Q: What is the target, and where does the binder sit?

A: It is a phosphate ABC transporter substrate-binding protein from Undibacterium luofuense. The site combines a helical face, neighbouring loops and a partly charged rim. All structures and binding effects here are computed, not measured.

Q: The target sequence is: MRRLLISALIFICSLTAHTARADVAVIVAPANASPVLTQTQAAQIFMRKIATFPNGTEATPVDQPEEQGVRAQFYQYVVGKTNSQMSAYWSKMIFTGQGRPPVEIGDNERIKKFVITHPNAIGYIDRKAVDHSVRVLLILP

The starting minibinder, our first reference, is: SEDFELFERLVEVRREVLRNGKVSREKARKMIEEAAKKYKNFKRYIEYMRDLQPDPYTIAKQVLKYLIRAYAVYFGLEEILKEFEQ

Co-folded model of the target and the binder:
Amino acid sequence: MRRLLISALIFICSLTAHTARADVAVIVAPANASPVLTQTQAAQIFMRKIATFPNGTEATPVDQPEEQGVRAQFYQYVVGKTNSQMSAYWSKMIFTGQGRPPVEIGDNERIKKFVITHPNAIGYIDRKAVDHSVRVLLILP
Amino acid sequence: SEDFELFERLVEVRREVLRNGKVSREKARKMIEEAAKKYKNFKRYIEYMRDLQPDPYTIAKQVLKYLIRAYAVYFGLEEILKEFEQ
């Protein structure tokens, strides 16, 4: 009985660990002067509802591809949508001429490299991948 | 039926692109541009992406994903999407 309870607790902890979320960092170039963002402001930029940072400069959002787990985490945090729901949103927006999805660049390292060289770009990476090469505007959740 | 045939063609093109090396970079570009010819808004998106993403396979993967889904939803082919999103 005691070993069955321990095995059940280990199984529950394993399931909880598998659902544990790493934090997500929203990043820009170090030279980007934007103030820090709220979750709502980040969502509006990445959904292409707003084309600028709060200081009025142009914002160019970029994505990681869907095989990167941080992408699903990011959109779940900022808008509560799955990858499939985001795909539906962008398909409609392109088809009706109402906007364009963020361009897929690559993983954490490729996003960092891209934002460093593109002053108006805004991306997201796993919090653990943040270093001194980028400026953080928001940590999620 | 013409819409279904176009949808199947787009799905097959995407599968070939995803199998890296099955389709040349030039052929992938031409097939996407041909398929998006009727839908000028996908052409604008392709042009926008070329400024930021130099890899034509990455462009093709993203464009075909959105084009296939838009085509299925807009023309009432949603049942078939389940096969390709799982």
């Amino acid at each position: 009985m005691r070993r069955l309870l321990i095995s059940a607790l280990i199984f529950i902890c394993s399931l909880t660990a598998h659902t544990a979320r790493a934090d997500v960092a929203v990043i820009v170039a170090p030279a980007n002067a934007s103030p820090v963002l709220t979750q709502t402001q980040a969502a509006q930029i990445f959904m292409r509802k707003i084309a600028t940072f709060p200081n009025g400069t142009e914002a160019t959002p970029v994505d990681q591809p869907e095989e990167q787990g941080v992408r699903a985490q990011f959109y779940q945090y900022v808008v509560g949508k799955t990858n499939s729901q985001m795909s539906a949103y962008w398909s409609k927006m392109i088809f009706t001429g109402q906007g364009r999805p963020p361009v897929e660049i690559g993983d954490n390292e490729r996003i960092k490299k891209f934002v460093i060289t593109h002053p108006n770009a805004i991306g997201y990476i796993d919090r653990k991948a943040v270093d001194h090469s980028v400026r953080v505007l928001l940590i999620l959740p | 039926s013409e819409d279904f045939e176009l949808f199947e063609r787009l799905v097959e093109v995407r599968r070939e692109v995803l199998r890296n090396g099955k389709v040349s970079r030039e052929k992938a570009r031409k097939m996407i541009e041909e398929a998006a010819k009727k839908y000028k808004n996908f052409k604008r998106y392709i042009e926008y992406m070329r400024d930021l993403q130099p890899d034509p396979y990455t462009i093709a993967k993203q464009v075909l994903k959105y084009l296939i889904r838009a085509y299925a939803v807009y023309f009432g082919l949603e049942e078939i999407l389940k096969e390709f999103e799982q």

Could mutating binder glutamine 53 to threonine and leucine 77 to glutamate give a tighter hold?

A: Yes, a much tighter predicted hold, making this the reference. Loop residue 53 trades a hydrogen bond to target Glu104's backbone for a glancing touch on Val103, and position 77 stays off the interface. Binder Leu52 gains target Thr60, but the contacts leave so large an improvement unexplained.

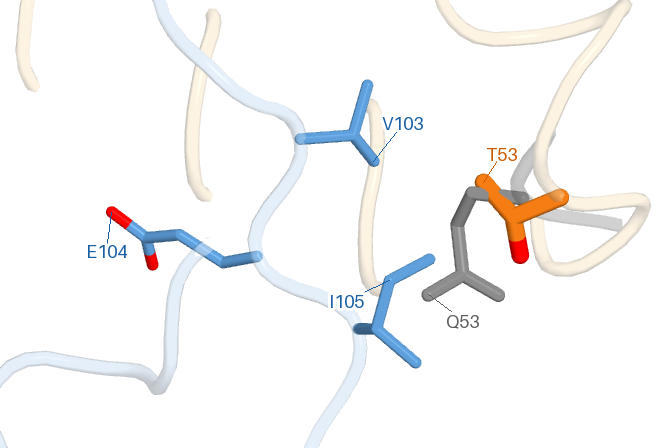
Glutamine 53 to threonine near target Val103, Glu104 and Ile105, with the old side chain gray, the new orange and the target blue. Each close-up shows one of several predicted models, with close polar atoms joined by dashes; the text counts only contacts that most of the models share.

Q: Is a variant with aspartate 51 to glutamate, threonine 58 to valine and alanine 70 to isoleucine likely to gain or lose affinity?

A: Likely to gain, and it becomes the reference. On helix 4, Ile70 keeps target Phe95 and also reaches Ser91, plausibly filling space alanine leaves empty. Val58 only grazes the target and Glu51 makes no lasting contact, though no mutation is isolated.

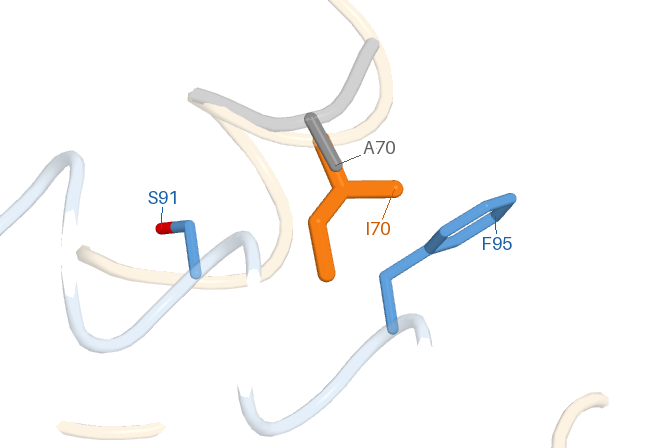
Alanine 70 to isoleucine beside target Ser91 and Phe95.

Q: How is binding affected by leucine 52 to isoleucine, tyrosine 66 to arginine and glutamate 85 to glutamine?

A: Very negatively, in the prediction. Tyr66 lies against target Ser87, Trp90, Ile94 and Pro101. Arginine pairs with target Glu104 but loses Ser87 and Trp90 and approaches the like-charged Arg71, probably a poor trade. Ile52 loses target Thr60, and Gln85 the hydrogen bond to Ser84.

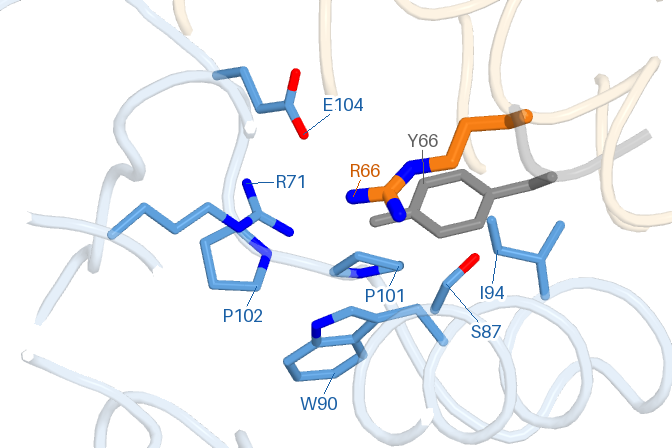
Tyrosine 66 to arginine among target Arg71, Trp90, Ile94 and Glu104.

Q: Do threonine 53 to serine, lysine 61 to methionine and glutamine 86 to leucine make the association less stable?

A: Yes, far less stable as modelled. Uncharged Met61 cannot keep the salt bridge to target Glu67, and Ser53 loses its light contacts. Leu86 gains a backbone hydrogen bond to target Ser84, but binder Arg69 loses its bonds to Ser84 and Ser87.

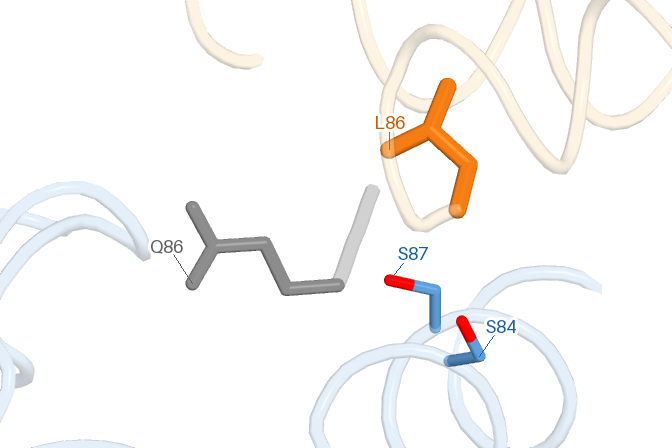
Glutamine 86 to leucine near target Ser84 and Ser87, with the old binder overlaid on the new pose.

Q: Do lysine 65 to asparagine, tyrosine 66 to leucine and isoleucine 70 to methionine strengthen or weaken the complex?

A: They are predicted to weaken it greatly. Asn65 forfeits salt bridges to target Glu66 and Glu104. Leu66, smaller than the ring it replaces, keeps target Trp90 but misses Ile94 and Pro101, while Met70 loses Ser91. Charge pairing and packing suffer together.

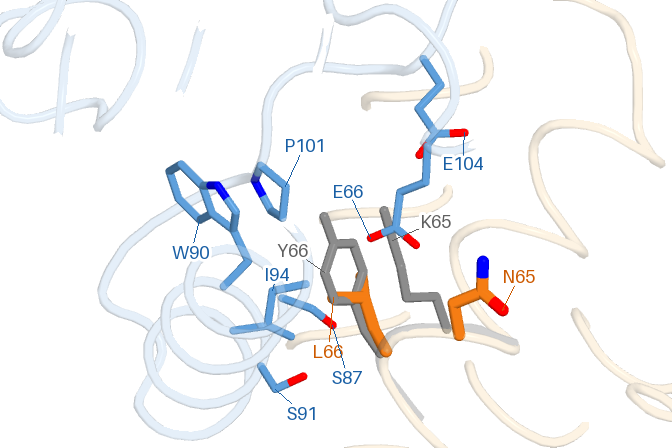
Tyrosine 66 to leucine and lysine 65 to asparagine near target Glu66, Trp90, Ile94 and Glu104.

Q: Could tyrosine 66 to phenylalanine, arginine 69 to glutamine and glutamate 85 to isoleucine tighten the hold?

A: No, the computed hold is much looser. Phe66 retains most ring packing but loses target Ser87 and the backbone hydrogen bond to Ser91. Gln69 touches only target Ser91, and neither it nor Ile85 bonds to Ser84.

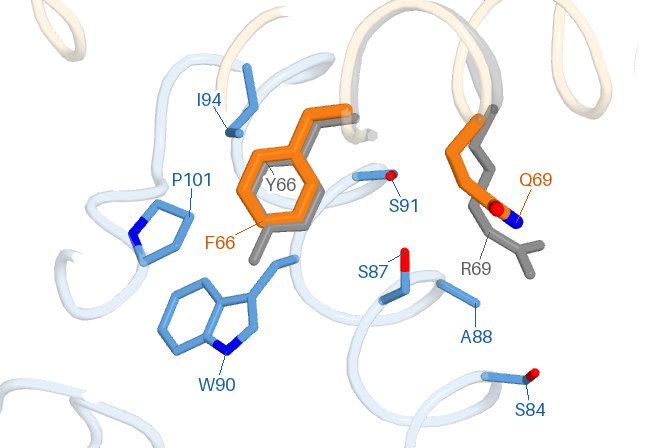
Tyrosine 66 to phenylalanine and arginine 69 to glutamine near target Ser87, Trp90 and Ser91.

Q: Should affinity rise or fall with tyrosine 45 to tryptophan, glutamine 62 to isoleucine and tyrosine 66 to methionine?

A: It is expected to fall steeply. No reliable bound arrangement emerges, so the new contacts are unknown. In the reference, Tyr45 hydrogen-bonds to the target backbone at Pro101, and Gln62 at Pro102 and Glu104. Isoleucine's side chain cannot make such bonds.

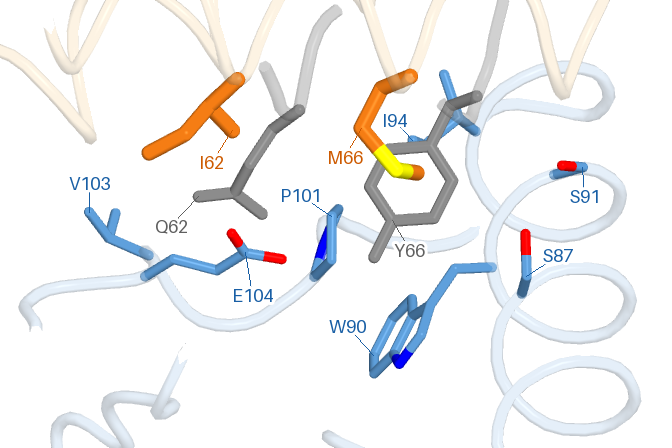
Tyrosine 66 to methionine and glutamine 62 to isoleucine near target Trp90, Pro101 and Glu104.

Q: What happens to binding with phenylalanine 42 to tyrosine, leucine 52 to methionine and arginine 69 to valine?

A: Predicted binding declines. Tyr42 and Met52 keep their partners, which casts suspicion on Val69: short and nonpolar, it loses target Ala88 and the hydrogen bonds to Ser84 and Ser87. Binder Tyr45's bond to target Pro101 also disappears.

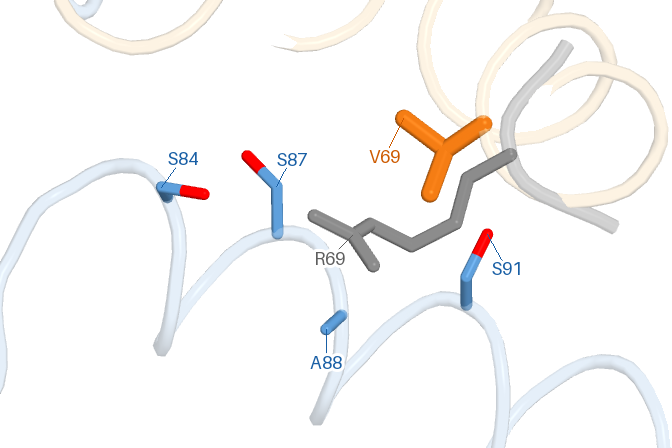
Arginine 69 to valine beside target Ser84, Ser87, Ala88 and Ser91.

Q: Do methionine 49 to phenylalanine, arginine 69 to lysine and isoleucine 70 to tyrosine destabilize the association?

A: Yes, severely in the model, which cannot place the binder convincingly. Rings might crowd the spots where Met49 meets target Val103 and Ile70 meets Phe95, but that is conjecture.

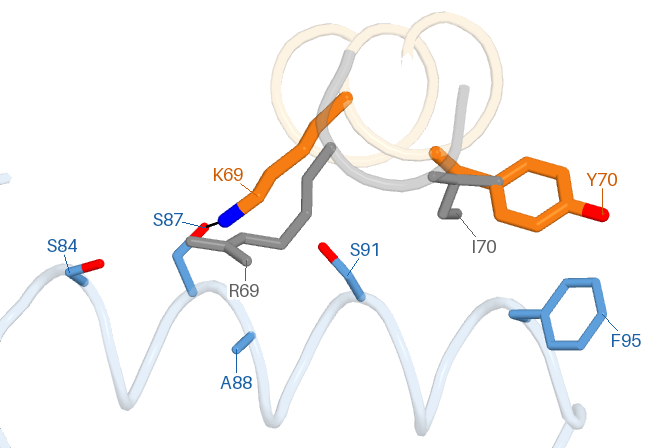
Arginine 69 to lysine and isoleucine 70 to tyrosine near target Ser87, Ser91 and Phe95.

Q: Is the complex stronger or weaker with tyrosine 45 to histidine, leucine 52 to valine and glutamate 85 to proline?

A: Neither, by prediction, so the reference stays. His45 keeps target Ile94 and Pro101 without the hydrogen bond, and Val52 keeps Val103 and Phe114 without Thr60. Pro85 leaves target Ser84 for Glu66 and Glu67. The essential packing apparently survives.

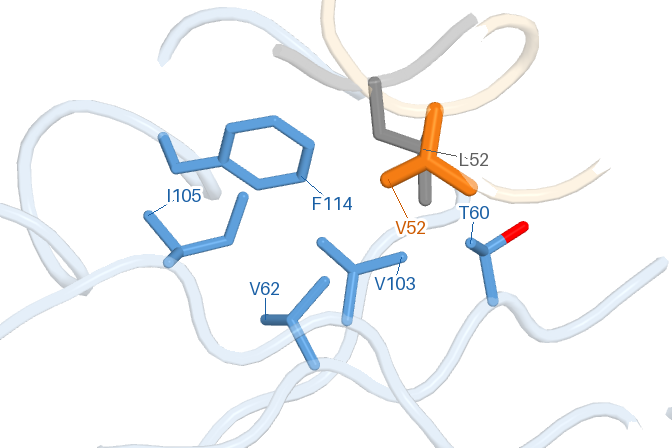
Leucine 52 to valine near target Thr60, Val103 and Phe114.

Q: Could arginine 14 to alanine and tyrosine 48 to tryptophan give a firmer grip?

A: No, a far looser predicted grip. Position 14 is off the interface, so Trp48 is the likelier cause. Bulkier and lacking the hydroxyl, it keeps target Arg100 but loses Val103 and the hydrogen bond to target Arg48.

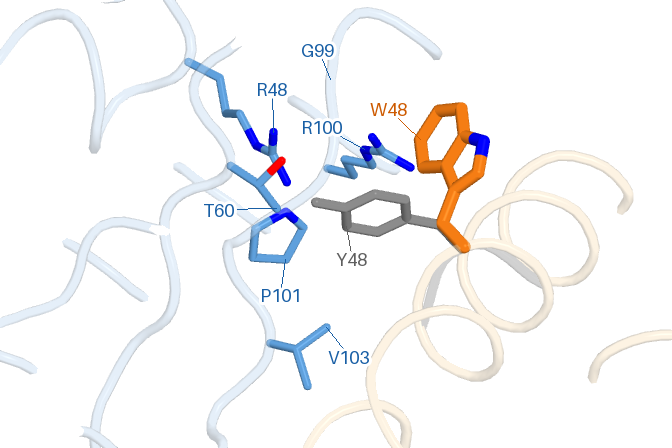
Tyrosine 48 to tryptophan near target Arg48, Arg100 and Val103.

Q: Are leucine 52 to aspartate and glutamate 85 to lysine likely to gain or lose affinity?

A: Likely to lose it. Asp52 forms salt bridges with target Arg48 and Arg100 but abandons Thr60 and Phe114. Binder Tyr45, Tyr48 and position 85 also lose hydrogen bonds. The new charge pairs seem not to repay those losses.

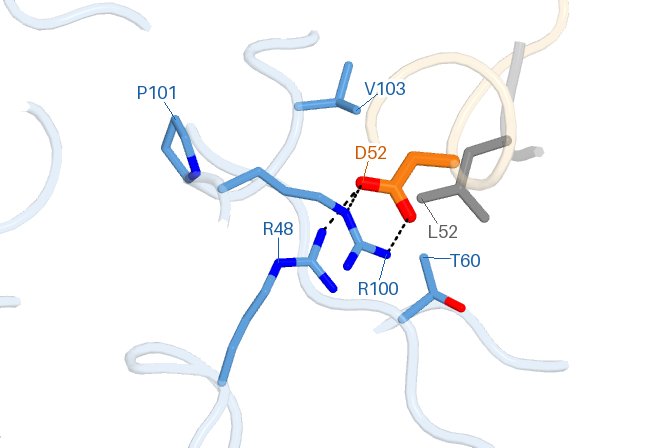
Leucine 52 to aspartate near target Arg48, Arg100 and Val103, with the old binder overlaid on the new pose.

Q: How does binding respond to tyrosine 57 to asparagine, glutamine 62 to leucine and isoleucine 70 to alanine?

A: Very negatively, as computed. Leu62 has no amide to bond with the target backbone and merely brushes Glu104. Ala70 gives up target Ser91, while position 57 has no lasting contact either way.

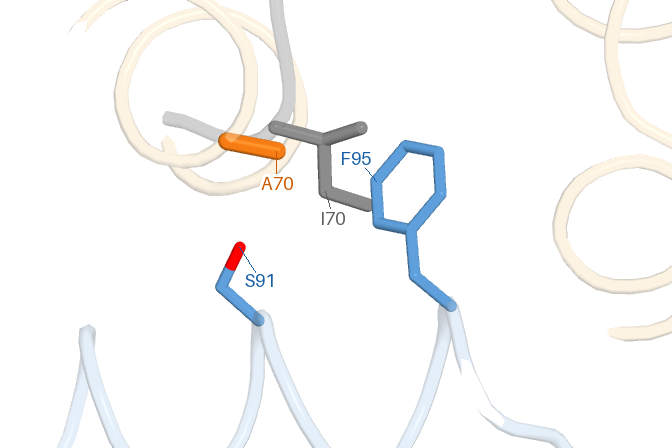
Isoleucine 70 to alanine beside target Ser91 and Phe95.

Q: Do lysine 61 to arginine and arginine 69 to glutamine make the association less stable?

A: No, predicted stability is about the same, and the reference stands. Arg61 preserves the salt bridge to target Glu67. Gln69 loses target Ser84 but keeps the Ser87 hydrogen bond and its packing. This suggests that Phe66 or Ile85 explains more of the earlier Gln69 variant's decline.

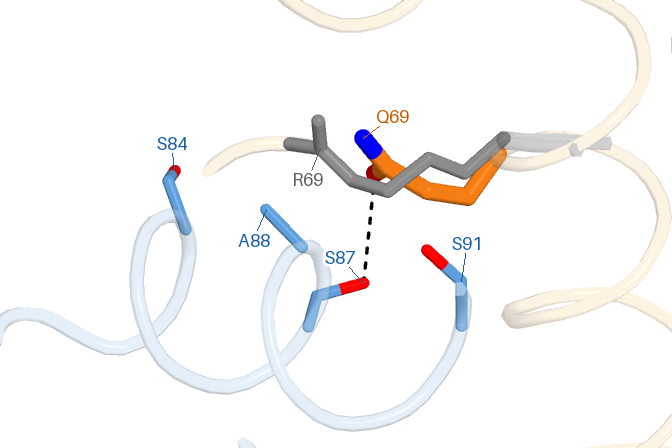
Arginine 69 to glutamine beside target Ser84, Ser87, Ala88 and Ser91.

Q: Do glutamate 34 to tyrosine, lysine 38 to valine and phenylalanine 42 to isoleucine strengthen or weaken the complex?

A: They strengthen the modelled complex, giving a new reference. Ile42 rests on target Ile94 just as phenylalanine does, and the helix 2 positions, 34 and 38, make no lasting contact. The contacts do not account for the gain.

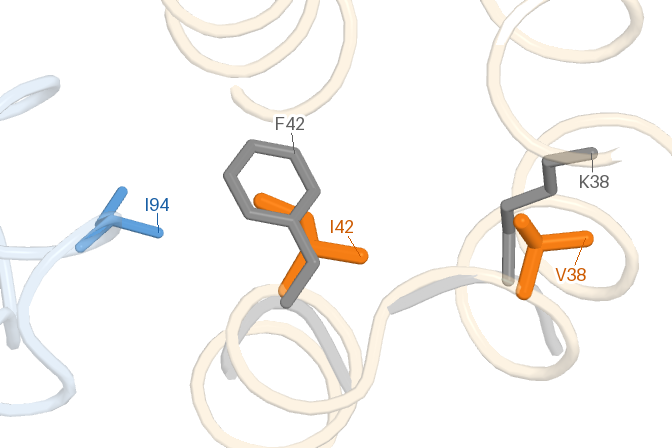
Phenylalanine 42 to isoleucine and lysine 38 to valine, with target Ile94.

Q: Could tyrosine 45 to methionine, tyrosine 48 to glutamine and glutamine 62 to lysine tighten the hold?

A: No, the predicted hold is far looser, with no dependable placement of the binder. Both helix 3 rings that meet target Arg100 go, along with the amide that bonds to the adjoining backbone. Their separate costs are unknown.

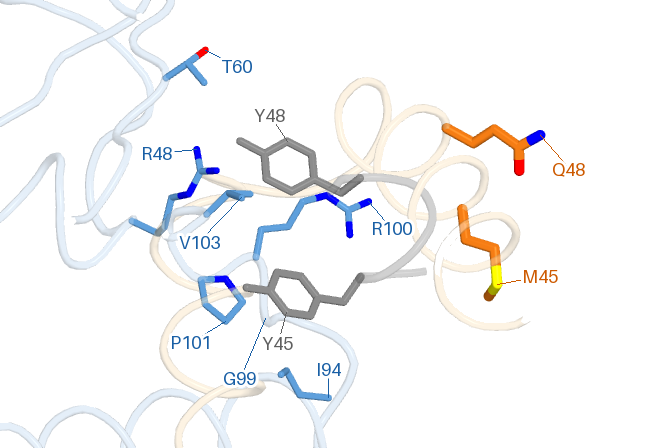
Tyrosine 45 to methionine and tyrosine 48 to glutamine near target Arg48, Arg100 and Pro101, overlaid on the reference's pose.

Q: Would glutamine 62 to asparagine and lysine 65 to arginine raise or lower affinity?

A: They are expected to lower it sharply. Asn62 keeps the amide but loses the backbone hydrogen bonds, probably because it is too short. Arg65 retains target Glu104, loses Glu66 and remains near the like-charged Arg71.

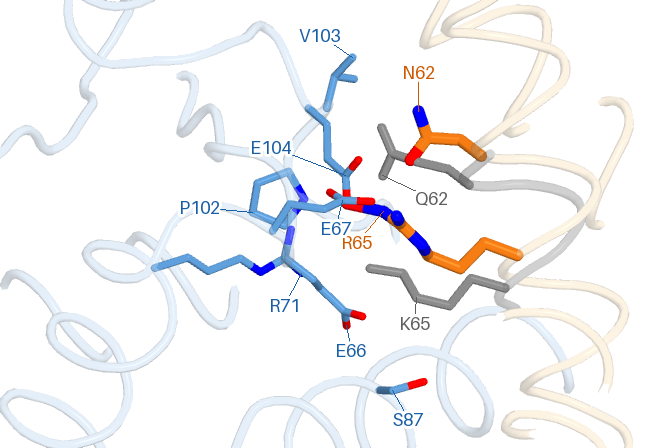
Lysine 65 to arginine and glutamine 62 to asparagine near target Glu66, Arg71, Pro102 and Glu104.

Q: Which design is best overall?

A: The current reference, carrying Tyr34, Val38, Ile42, Glu51, Thr53, Val58, Ile70 and Glu77. It is predicted to bind far better than the start, with a confidently modelled interface.

Its sequence is: SEDFELFERLVEVRREVLRNGKVSREKARKMIEYAAKVYKNIKRYIEYMRELTPDPYVIAKQVLKYLIRIYAVYFGEEEILKEFEQ

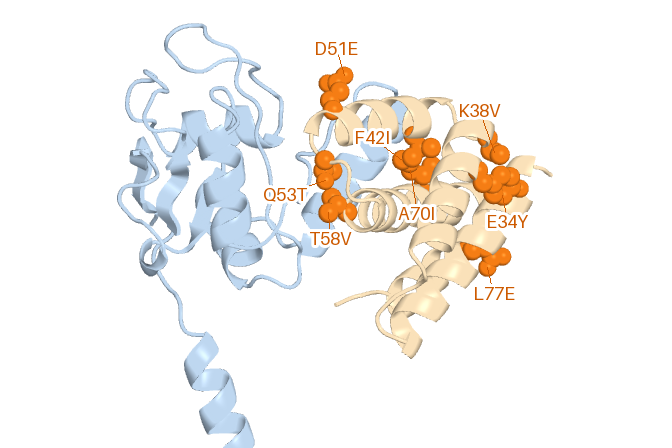
The final complex, target pale blue and binder pale orange, with side chains that differ from the start as orange spheres.

Q: What does this target want from a binder?

A: With the caution that mutations come in groups, the predictions favor nonpolar packing framed by well-placed polar groups. On the binder, that means Tyr66 against target Trp90, Ile94 and Pro101, Ile70 against Phe95, Ile42 on Ile94, and a nonpolar residue at 52 over Val103 and Phe114.

They also favor binder Gln62 for the target backbone, Tyr48 for Arg48, tyrosine or histidine at 45, arginine or glutamine at 69, a positive charge at 61 for Glu67, and Lys65 for Glu66 and Glu104. They argue against replacing Gln62 or Tyr66, enlarging 48, putting valine at 69, or trading packing for charge at 52.